# Designing a minibinder for an Aha1 homologue

How can a small protein grip a surface where greasy side chains lie among hydroxyl groups and charges? Covering hydrocarbon is favorable, but a polar group stripped of water needs a new partner. Our target, the Activator of Hsp90 ATPase homologue 1/2-like C-terminal domain-containing protein from Rhodobacterales, poses this problem to a 65-residue binder.

Target sequence: MDPIKKSLTVPLTPAESFRLFTEGMGEWWPSETHSLSAATGDLPARIEVEPRVGGQVLETLQDGRVMPWGRVTRWDEGRAFGVDWHVGRDEEEATDLLVVFSPVEAGTRVELTHGGFDRLGEAATALQGNYETGWDHVLARCYAGHCKMRVTA

Starting binder: DDEDDDDDDNEGRRAFLRFLAKIIRELLKEMRAAGASNSAFLALIRLLQEVQIQSGDDDGRFYII

Modelled complex:
């Protein structure tokens, strides 16, 4: 299966774009609908990204339980963020998420690659399809919209 | 024009799956209140996700991404 690839340009420096994407994830992620808490109609108490290889992407539920979304595999500040991504699944069923940030005249080109769905067997095609449309919302609308808001503020 | 009538079995199946999703959400709330383990909670979330996929209903309530 070919990986998902998304590309967009945001009006922030690579360092700002990287920090917002990772350490600022709780500020822009559409957690009302795209979270484990949303399964019961709740907002997460917290979304956080631990800023290091081997760190985790974590959702804290309203009852205080902490549930991982993934484990960081790349942490190149201002350049690349990689995650073994497994929201709603055990870590051994992780897929490969990579986000690369590069400077362009208008700001930063952000390139998302999401692959590794083959290992999920029969569920792979449906799950990849959900992620394909999900990243259009999460990345192109929510993240990019928040980047633009930062500039005009 | 009457293709919707020909799809009554599919509409009934989707309605049942939406009902099943509602039950699973109530179970999630009960498990959360009862302090169920993270693995039990996640197992029900996976079931809910599967039911939503099979129903074809993406009413914007909940997405795993």
């Amino acid at each position: 299966m070919d990986p998902i690839k998304k590309s967009l340009t945001v009006p922030l420096t690579p360092a700002e774009s990287f920090r917002l994407f990772t350490e600022g994830m709780g500020e822009w992620w559409p957690s009302e609908t795209h979270s484990l808490s949303a399964a019961t109609g709740d907002l997460p108490a917290r979304i956080e990204v631990e800023p290091r290889v081997g760190g985790q992407v974590l959702e804290t539920l309203q009852d205080g339980r902490v549930m991982p979304w993934g484990r960081v595999t790349r942490w190149d500040e201002g350049r690349a963020f990689g995650v073994d991504w497994h929201v709603g699944r055990d870590e051994e069923e992780a897929t490969d998420l990579l986000v690369v940030f590069s400077p362009v005249e208008a700001g930063t080109r952000v390139e998302l690659t999401h692959g590794g769905f083959d290992r999920l067997g029969e569920a792979a095609t449906a799950l990849q399809g959900n992620y394909e449309t999900g990243w259009d919302h999460v990345l192109a609308r929510c993240y990019a919209g928040h980047c633009k808001m930062r500039v005009t503020a | 024009d009457d293709e919707d009538d020909d799809d009554d079995d599919n509409e009934g199946r989707r309605a049942f799956l939406r009902f099943l999703a509602k039950i699973i959400r109530e179970l999630l709330k009960e498990m959360r209140a009862a302090g169920a383990s993270n693995s039990a909670f996640l197992a029900l979330i996976r079931l809910l996700q599967e039911v939503q996929i099979q129903s074809g209903d993406d009413d914007g309530r909940f997405y795993i991404i």

Every structure here is computed, and every verdict on binding comes from those structures, without measurement. Each step makes two mutations in the binder and is compared with the best design so far. Mutations carry forward only where stated.

## Step 1

Q: Asn38 hydrogen-bonds to target Arg65, and Tyr63 lies against target Thr33 and His34. What follows from Asn38 to Trp and Tyr63 to Asn?

A: Predicted affinity is lower. Trp38 gains packing but loses the hydrogen bond, while Asn63 keeps a backbone bond to target Thr33 without packing there. Either loss could matter.

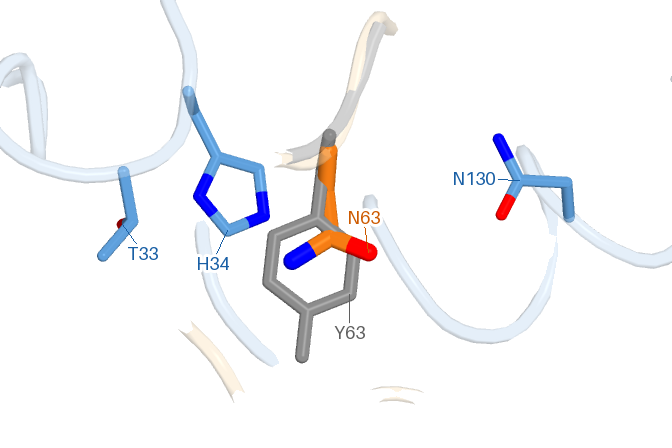
Tyr63 to Asn near target Thr33 and His34, with the old side chain gray, the new orange and target residues blue. Here and below, any dashes link polar atoms that lie close in one sampled model; the text follows the consensus of the predictions, so the two can differ.

## Step 2

Q: Arg46 forms a salt bridge with target Glu93, and Phe62 covers target Ala38 and Ala39. What about Arg46 to Leu with Phe62 to Leu?

A: The pair is predicted to be severely damaging. No reliable complex emerges, perhaps because a charge pair and an aromatic ring vanish together.

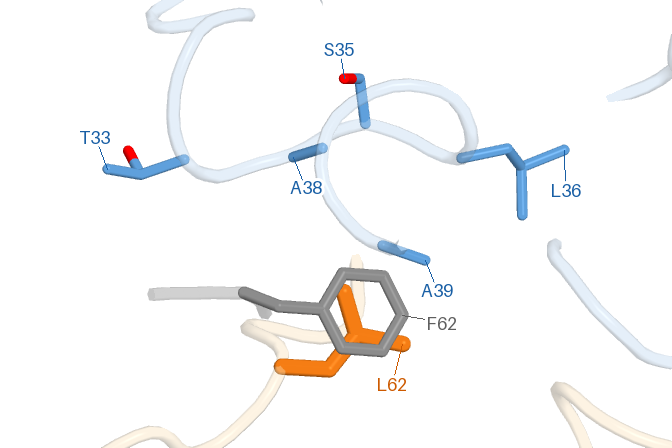
Phe62 to Leu near target Ala38 and Ala39.

## Step 3

Q: Arg32 contacts target Thr40, Asp42 and Asp63, while Ile64 touches target Val87 and Gly88. How do Arg32 to Asn and Ile64 to Val fare?

A: They are predicted to be tolerated, without gain. Asn32 hydrogen-bonds to target Arg65 and Val64 to target Asn130, possibly offsetting the lost salt bridge to Asp42.

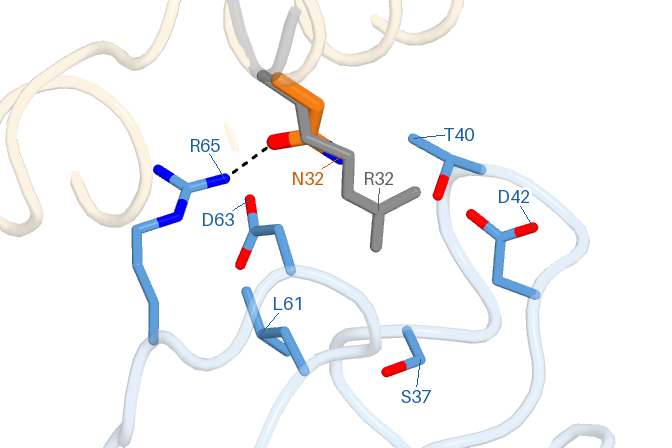
Arg32 to Asn near target Thr40, Asp42 and Arg65.

## Step 4

Q: Asp1 has no steady partner, and Arg32 pairs with target Asp42. What do Asp1 to Ser and Arg32 to Met bring?

A: They are predicted to boost binding, and both carry forward. Ser1 stays unengaged, while Met32 rests on target Thr40, Leu61 and Asp63. Nonpolar packing may be worth more here than a salt bridge.

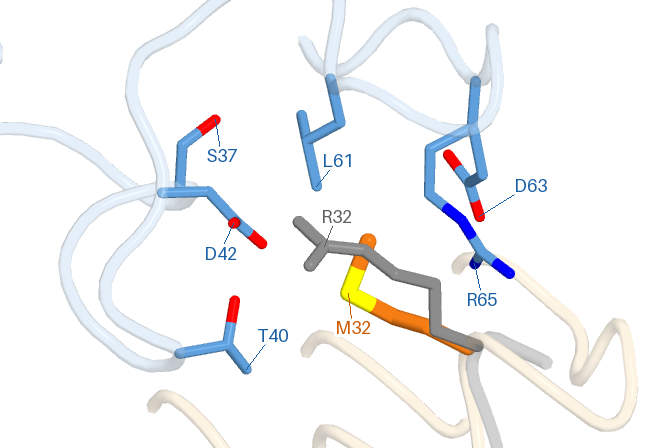
Arg32 to Met near target Thr40, Leu61 and Asp63.

## Step 5

Q: Arg25 grazes target Ala39 and Thr40, and the backbone of Ala36 bonds to target Arg65. What happens with Arg25 to Lys and Ala36 to Arg?

A: Predicted affinity is much lower. Those contacts survive, so they do not explain the drop. Repulsion between Arg36 and target Arg65 is one possibility.

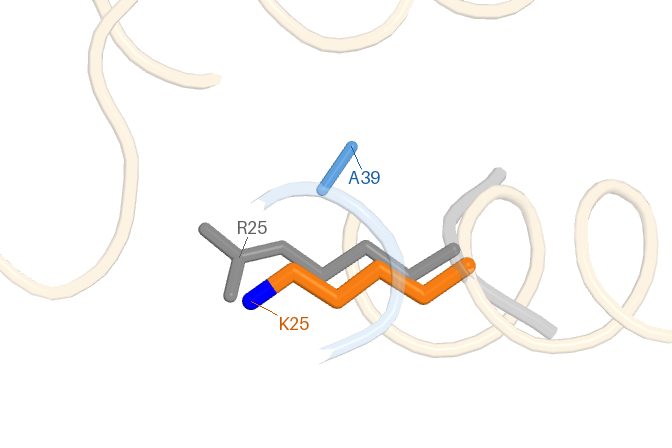
Arg25 to Lys beside target Ala39.

## Step 6

Q: Met32 covers target Thr40, Leu61 and Asp63, and Gln49 brushes target Arg89, Leu127 and Asn130. Consider Met32 to Arg with Gln49 to Asn: what results?

A: This is predicted to diminish binding. Arg32 regains its salt bridge but leaves target Leu61, and Asn49 loses touch. That fits step 4, though neither step isolates position 32.

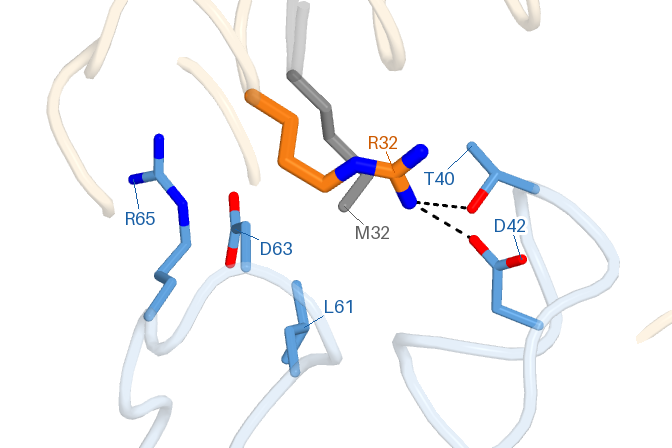
Met32 to Arg near target Asp42 and Leu61.

## Step 7

Q: Leu28 and Leu48 both lightly touch target Ala39, with Leu28 also near target Thr40. Where do Leu28 to Glu and Leu48 to Trp lead?

A: Predicted affinity falls steeply, leaving no dependable binding arrangement. Added charge or bulk may disturb the interface or the binder's own helix packing.

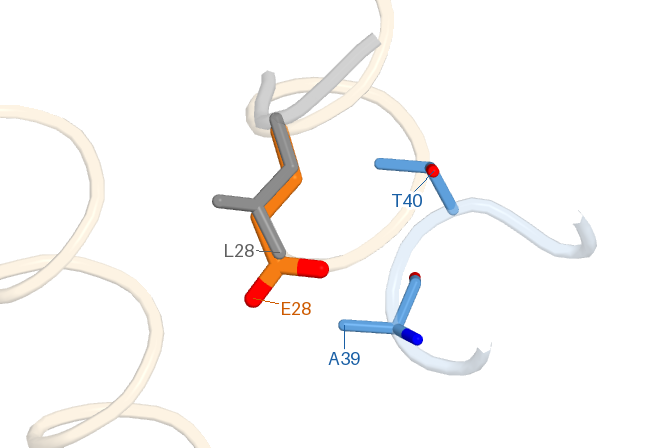
Leu28 to Glu near target Ala39 and Thr40.

## Step 8

Q: Leu28 skims target Thr40, which Met32 also contacts. What comes of Leu28 to Asp and Met32 to Glu?

A: The mutations are predicted to be highly damaging, and the binder's placement becomes uncertain. Two new carboxylates near target Asp42 and Asp63 probably bring repulsion and resist burial.

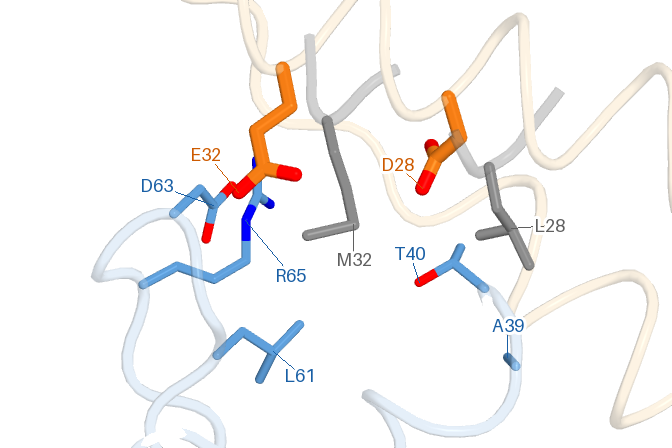
Met32 to Glu and Leu28 to Asp, overlaid on the earlier pose near target Thr40 and Asp63.

## Step 9

Q: Ser37 bonds through its backbone to target Arg65, and Phe62 sits on target Ala38 and Ala39. What of Ser37 to Trp and Phe62 to Val?

A: They are predicted to diminish binding sharply, with no trustworthy pose. Tryptophan might crowd the loop between the binder's helices, while valine offers less surface than phenylalanine.

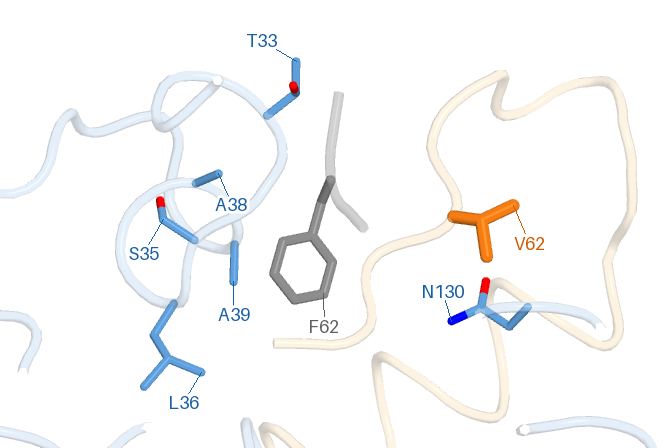
Phe62 to Val, overlaid on the earlier pose near target Ala38 and Ala39.

## Step 10

Q: Lys29 leans on target Thr40, and Phe62 on the two target alanines. How does the design respond to Lys29 to Ala and Phe62 to Arg?

A: Its predicted affinity is lower. Ala29 hardly reaches, Arg62 finds no steady partner, and the binder's tail loses backbone bonds to target Thr33 and Trp85. The ring may help position that tail.

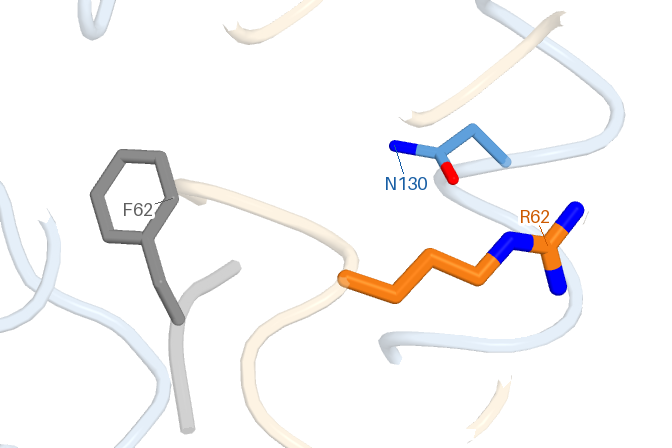
Phe62 to Arg near target Asn130, with the old binder overlaid on the new pose.

## Step 11

Q: Arg25 lightly contacts target Ala39 and Thr40, and Phe62 covers target Ala38 and Ala39. What do Arg25 to Ala and Phe62 to Tyr do?

A: They are predicted to be damaging. Both positions keep their contacts, though binder Ser37 and Ile64 each lose one. Tyrosine's hydroxyl may suit this nonpolar patch poorly, but the cause is unclear.

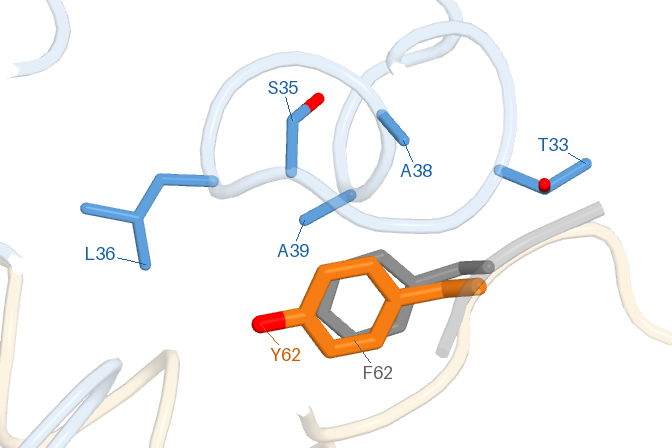
Phe62 to Tyr near target Ala38 and Ala39.

## Step 12

Q: Arg46 pairs with target Glu93 close to target Arg89, and Gly60 grazes target Thr33. What follows Arg46 to Tyr and Gly60 to Tyr?

A: Predicted affinity is far lower. Tyr46 trades the salt bridge for packing on target Leu127, and Tyr60 makes no lasting contact. Together with step 2, this suggests the bridge matters, though losing glycine's flexibility could contribute.

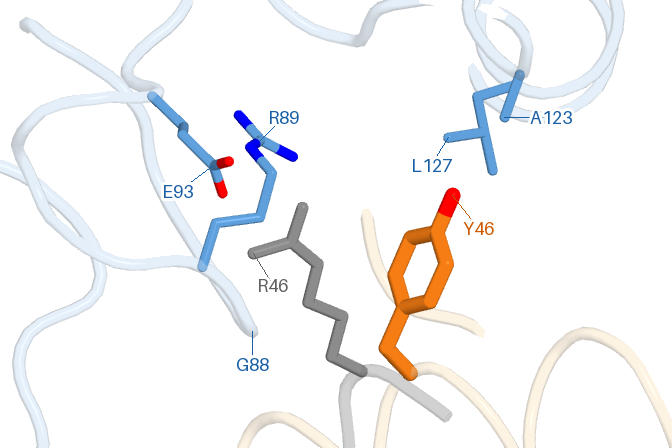
Arg46 to Tyr near target Glu93 and Leu127.

## Step 13

Q: Phe41 touches target Leu61, while Ile64 touches target Val87 and backbone-bonds to target Asn130. How do Phe41 to Val and Ile64 to Leu turn out?

A: They are predicted to be advantageous and carry forward. Val41 meets target Met67, and Leu64 stays on target Val87. Binder Leu28, Ile45 and Arg46 gain packing while Met32 loses some, so the helices may be settling into a better fit.

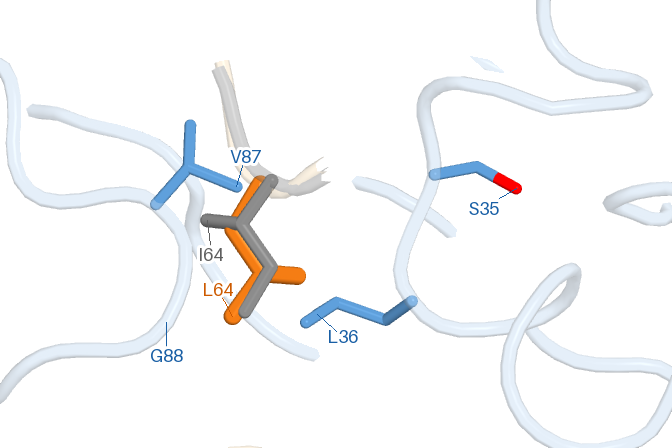
Ile64 to Leu near target Val87 and Gly88.

## Step 14

Q: Asn38 hydrogen-bonds to target Arg65 and Val66 and touches target Met67; Phe62 covers the target alanines. What about Asn38 to Asp with Phe62 to Val?

A: Predicted affinity drops. Asp38 forms a salt bridge with target Arg65 but loses its other partners, and Val62 still reaches both alanines. Unlike asparagine, aspartate cannot donate a side-chain hydrogen bond to a backbone carbonyl, which may matter here.

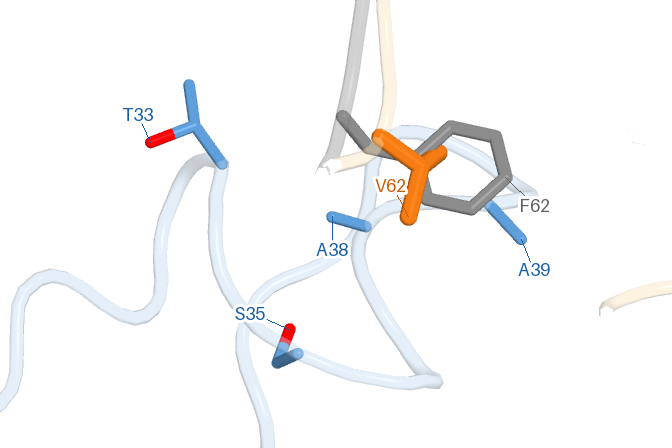
Phe62 to Val near target Ala38 and Ala39.

## Step 15

Q: Asn38 engages target Arg65, Val66 and Met67, and Leu42 lies on target Met67, Gly88 and Arg89. What results from Asn38 to Asp and Leu42 to Met?

A: These are predicted to diminish binding. Asp38 again holds only its salt bridge, plausibly a poor trade, while Met42 exchanges target Arg89 for target Leu36.

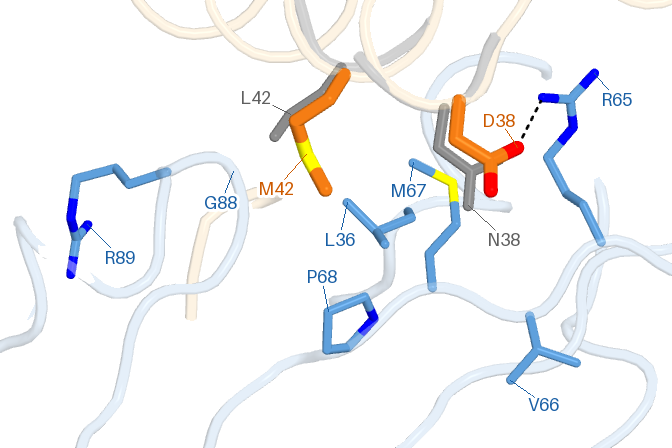
Leu42 to Met and Asn38 to Asp near target Leu36, Arg65 and Met67.

## Step 16

Q: Val41 rests on target Met67, and Leu48 on target Ala39. How do Val41 to Ala and Leu48 to Ile compare?

A: Predicted affinity is lower. Both new side chains only skim their partners, suggesting that these positions need reach as well as nonpolar character.

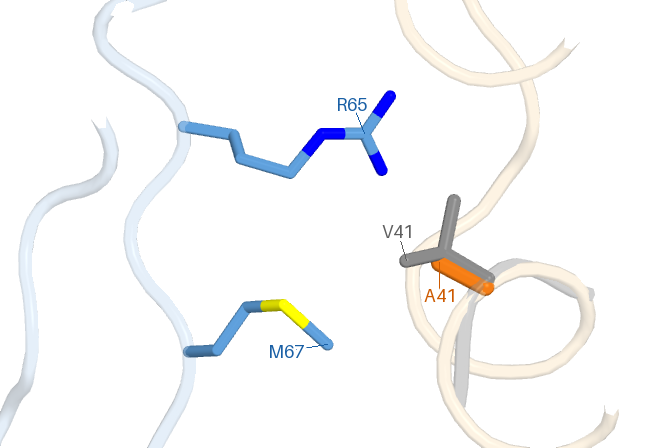
Val41 to Ala near target Arg65 and Met67.

## Step 17

Q: Ser39 has no steady partner, while Leu42 contacts target Met67, Gly88 and Arg89. What happens with Ser39 to Lys and Leu42 to Met?

A: The pair is predicted to be tolerated, with no advantage. Lys39 remains free, and Met42 packs as in step 15, pointing to Asp38 as the likelier liability there.

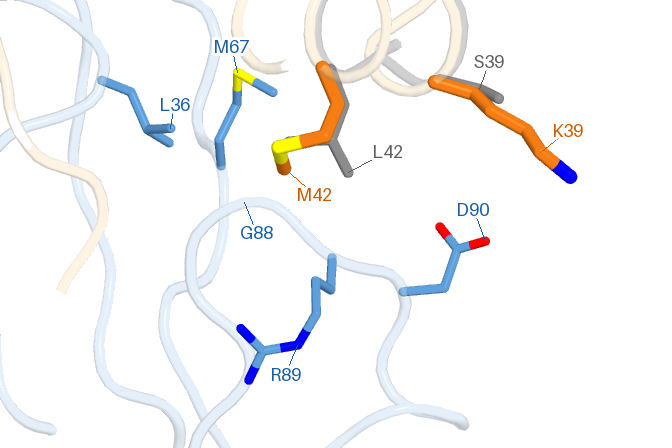
Leu42 to Met and Ser39 to Lys near target Leu36, Met67 and Gly88.

## Step 18

Q: Ala36 backbone-bonds to target Arg65, and Gln54 lacks a stable contact. What do Ala36 to Glu and Gln54 to Ala change?

A: Predicted affinity is essentially unchanged. Glu36 keeps the bond, which needs no particular side chain, and Ala54 stays unengaged. The contrast with step 5 fits the idea of repulsion between arginines.

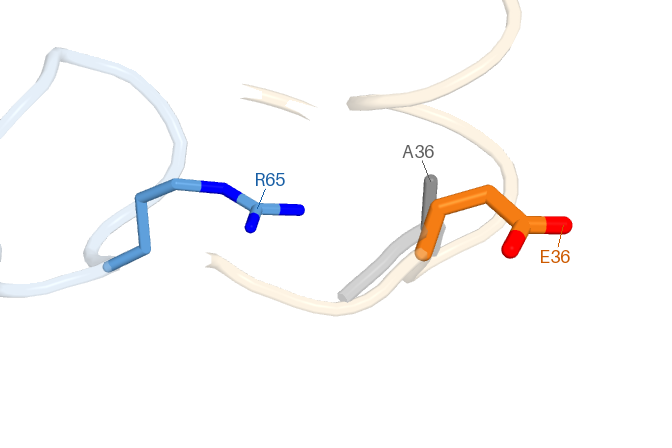
Ala36 to Glu beside target Arg65.

## Step 19

Q: Lys29 contacts target Thr40, and Leu48 contacts target Ala39. What is the effect of Lys29 to Val and Leu48 to Pro?

A: It is predicted to be very damaging. Val29 still meets target Thr40, but Pro48 loses contact. Proline lacks a backbone NH and probably distorts the second helix.

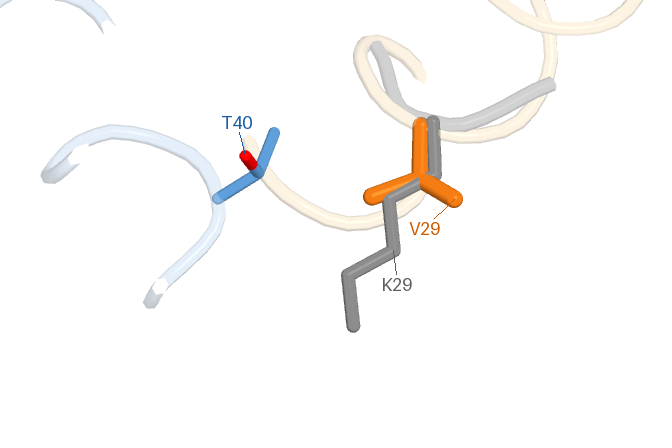
Lys29 to Val beside target Thr40.

## What this target wants

The best design overall comes from step 13 and carries Asp1 to Ser, Arg32 to Met, Phe41 to Val and Ile64 to Leu. It is predicted to bind far better than the start, with a confidently modelled interface.

Final binder: SDEDDDDDDNEGRRAFLRFLAKIIRELLKEMMAAGASNSAVLALIRLLQEVQIQSGDDDGRFYLI

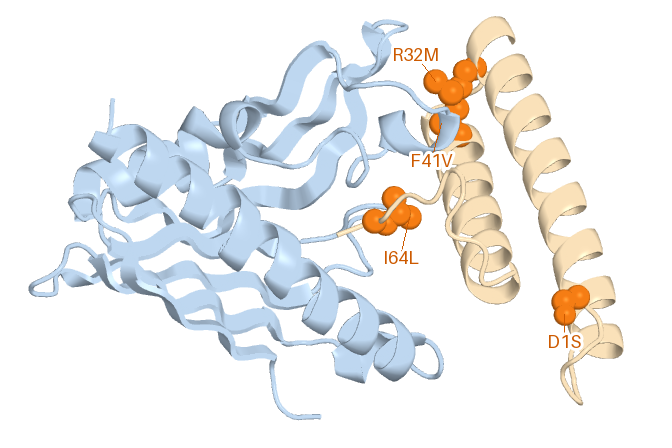
The final complex, with the target pale blue, the binder pale orange and side chains that differ from the start as orange spheres.

Because mutations came in pairs, individual preferences remain inferences. The predictions favor nonpolar binder side chains across the target's Leu36, Ala39, Thr40 and Met67: Leu28, Val41, Leu or Met at 42, Ile45 and Leu48, with Met32 nearby. In the binder's tail, they favor Phe62 on target Ala38 and Ala39, Tyr63 on target Thr33 and His34, and Leu64 on target Val87. The untested Ile65 packs against target His34, Tyr131 and Gly134.

The favored polar anchors are binder Asn38, bonding to target Arg65 and Val66, and binder Arg46, pairing with target Glu93. The predictions argue against acids at binder position 28, aspartate at 38, arginine at 36, proline or tryptophan at 48, and replacing Phe62.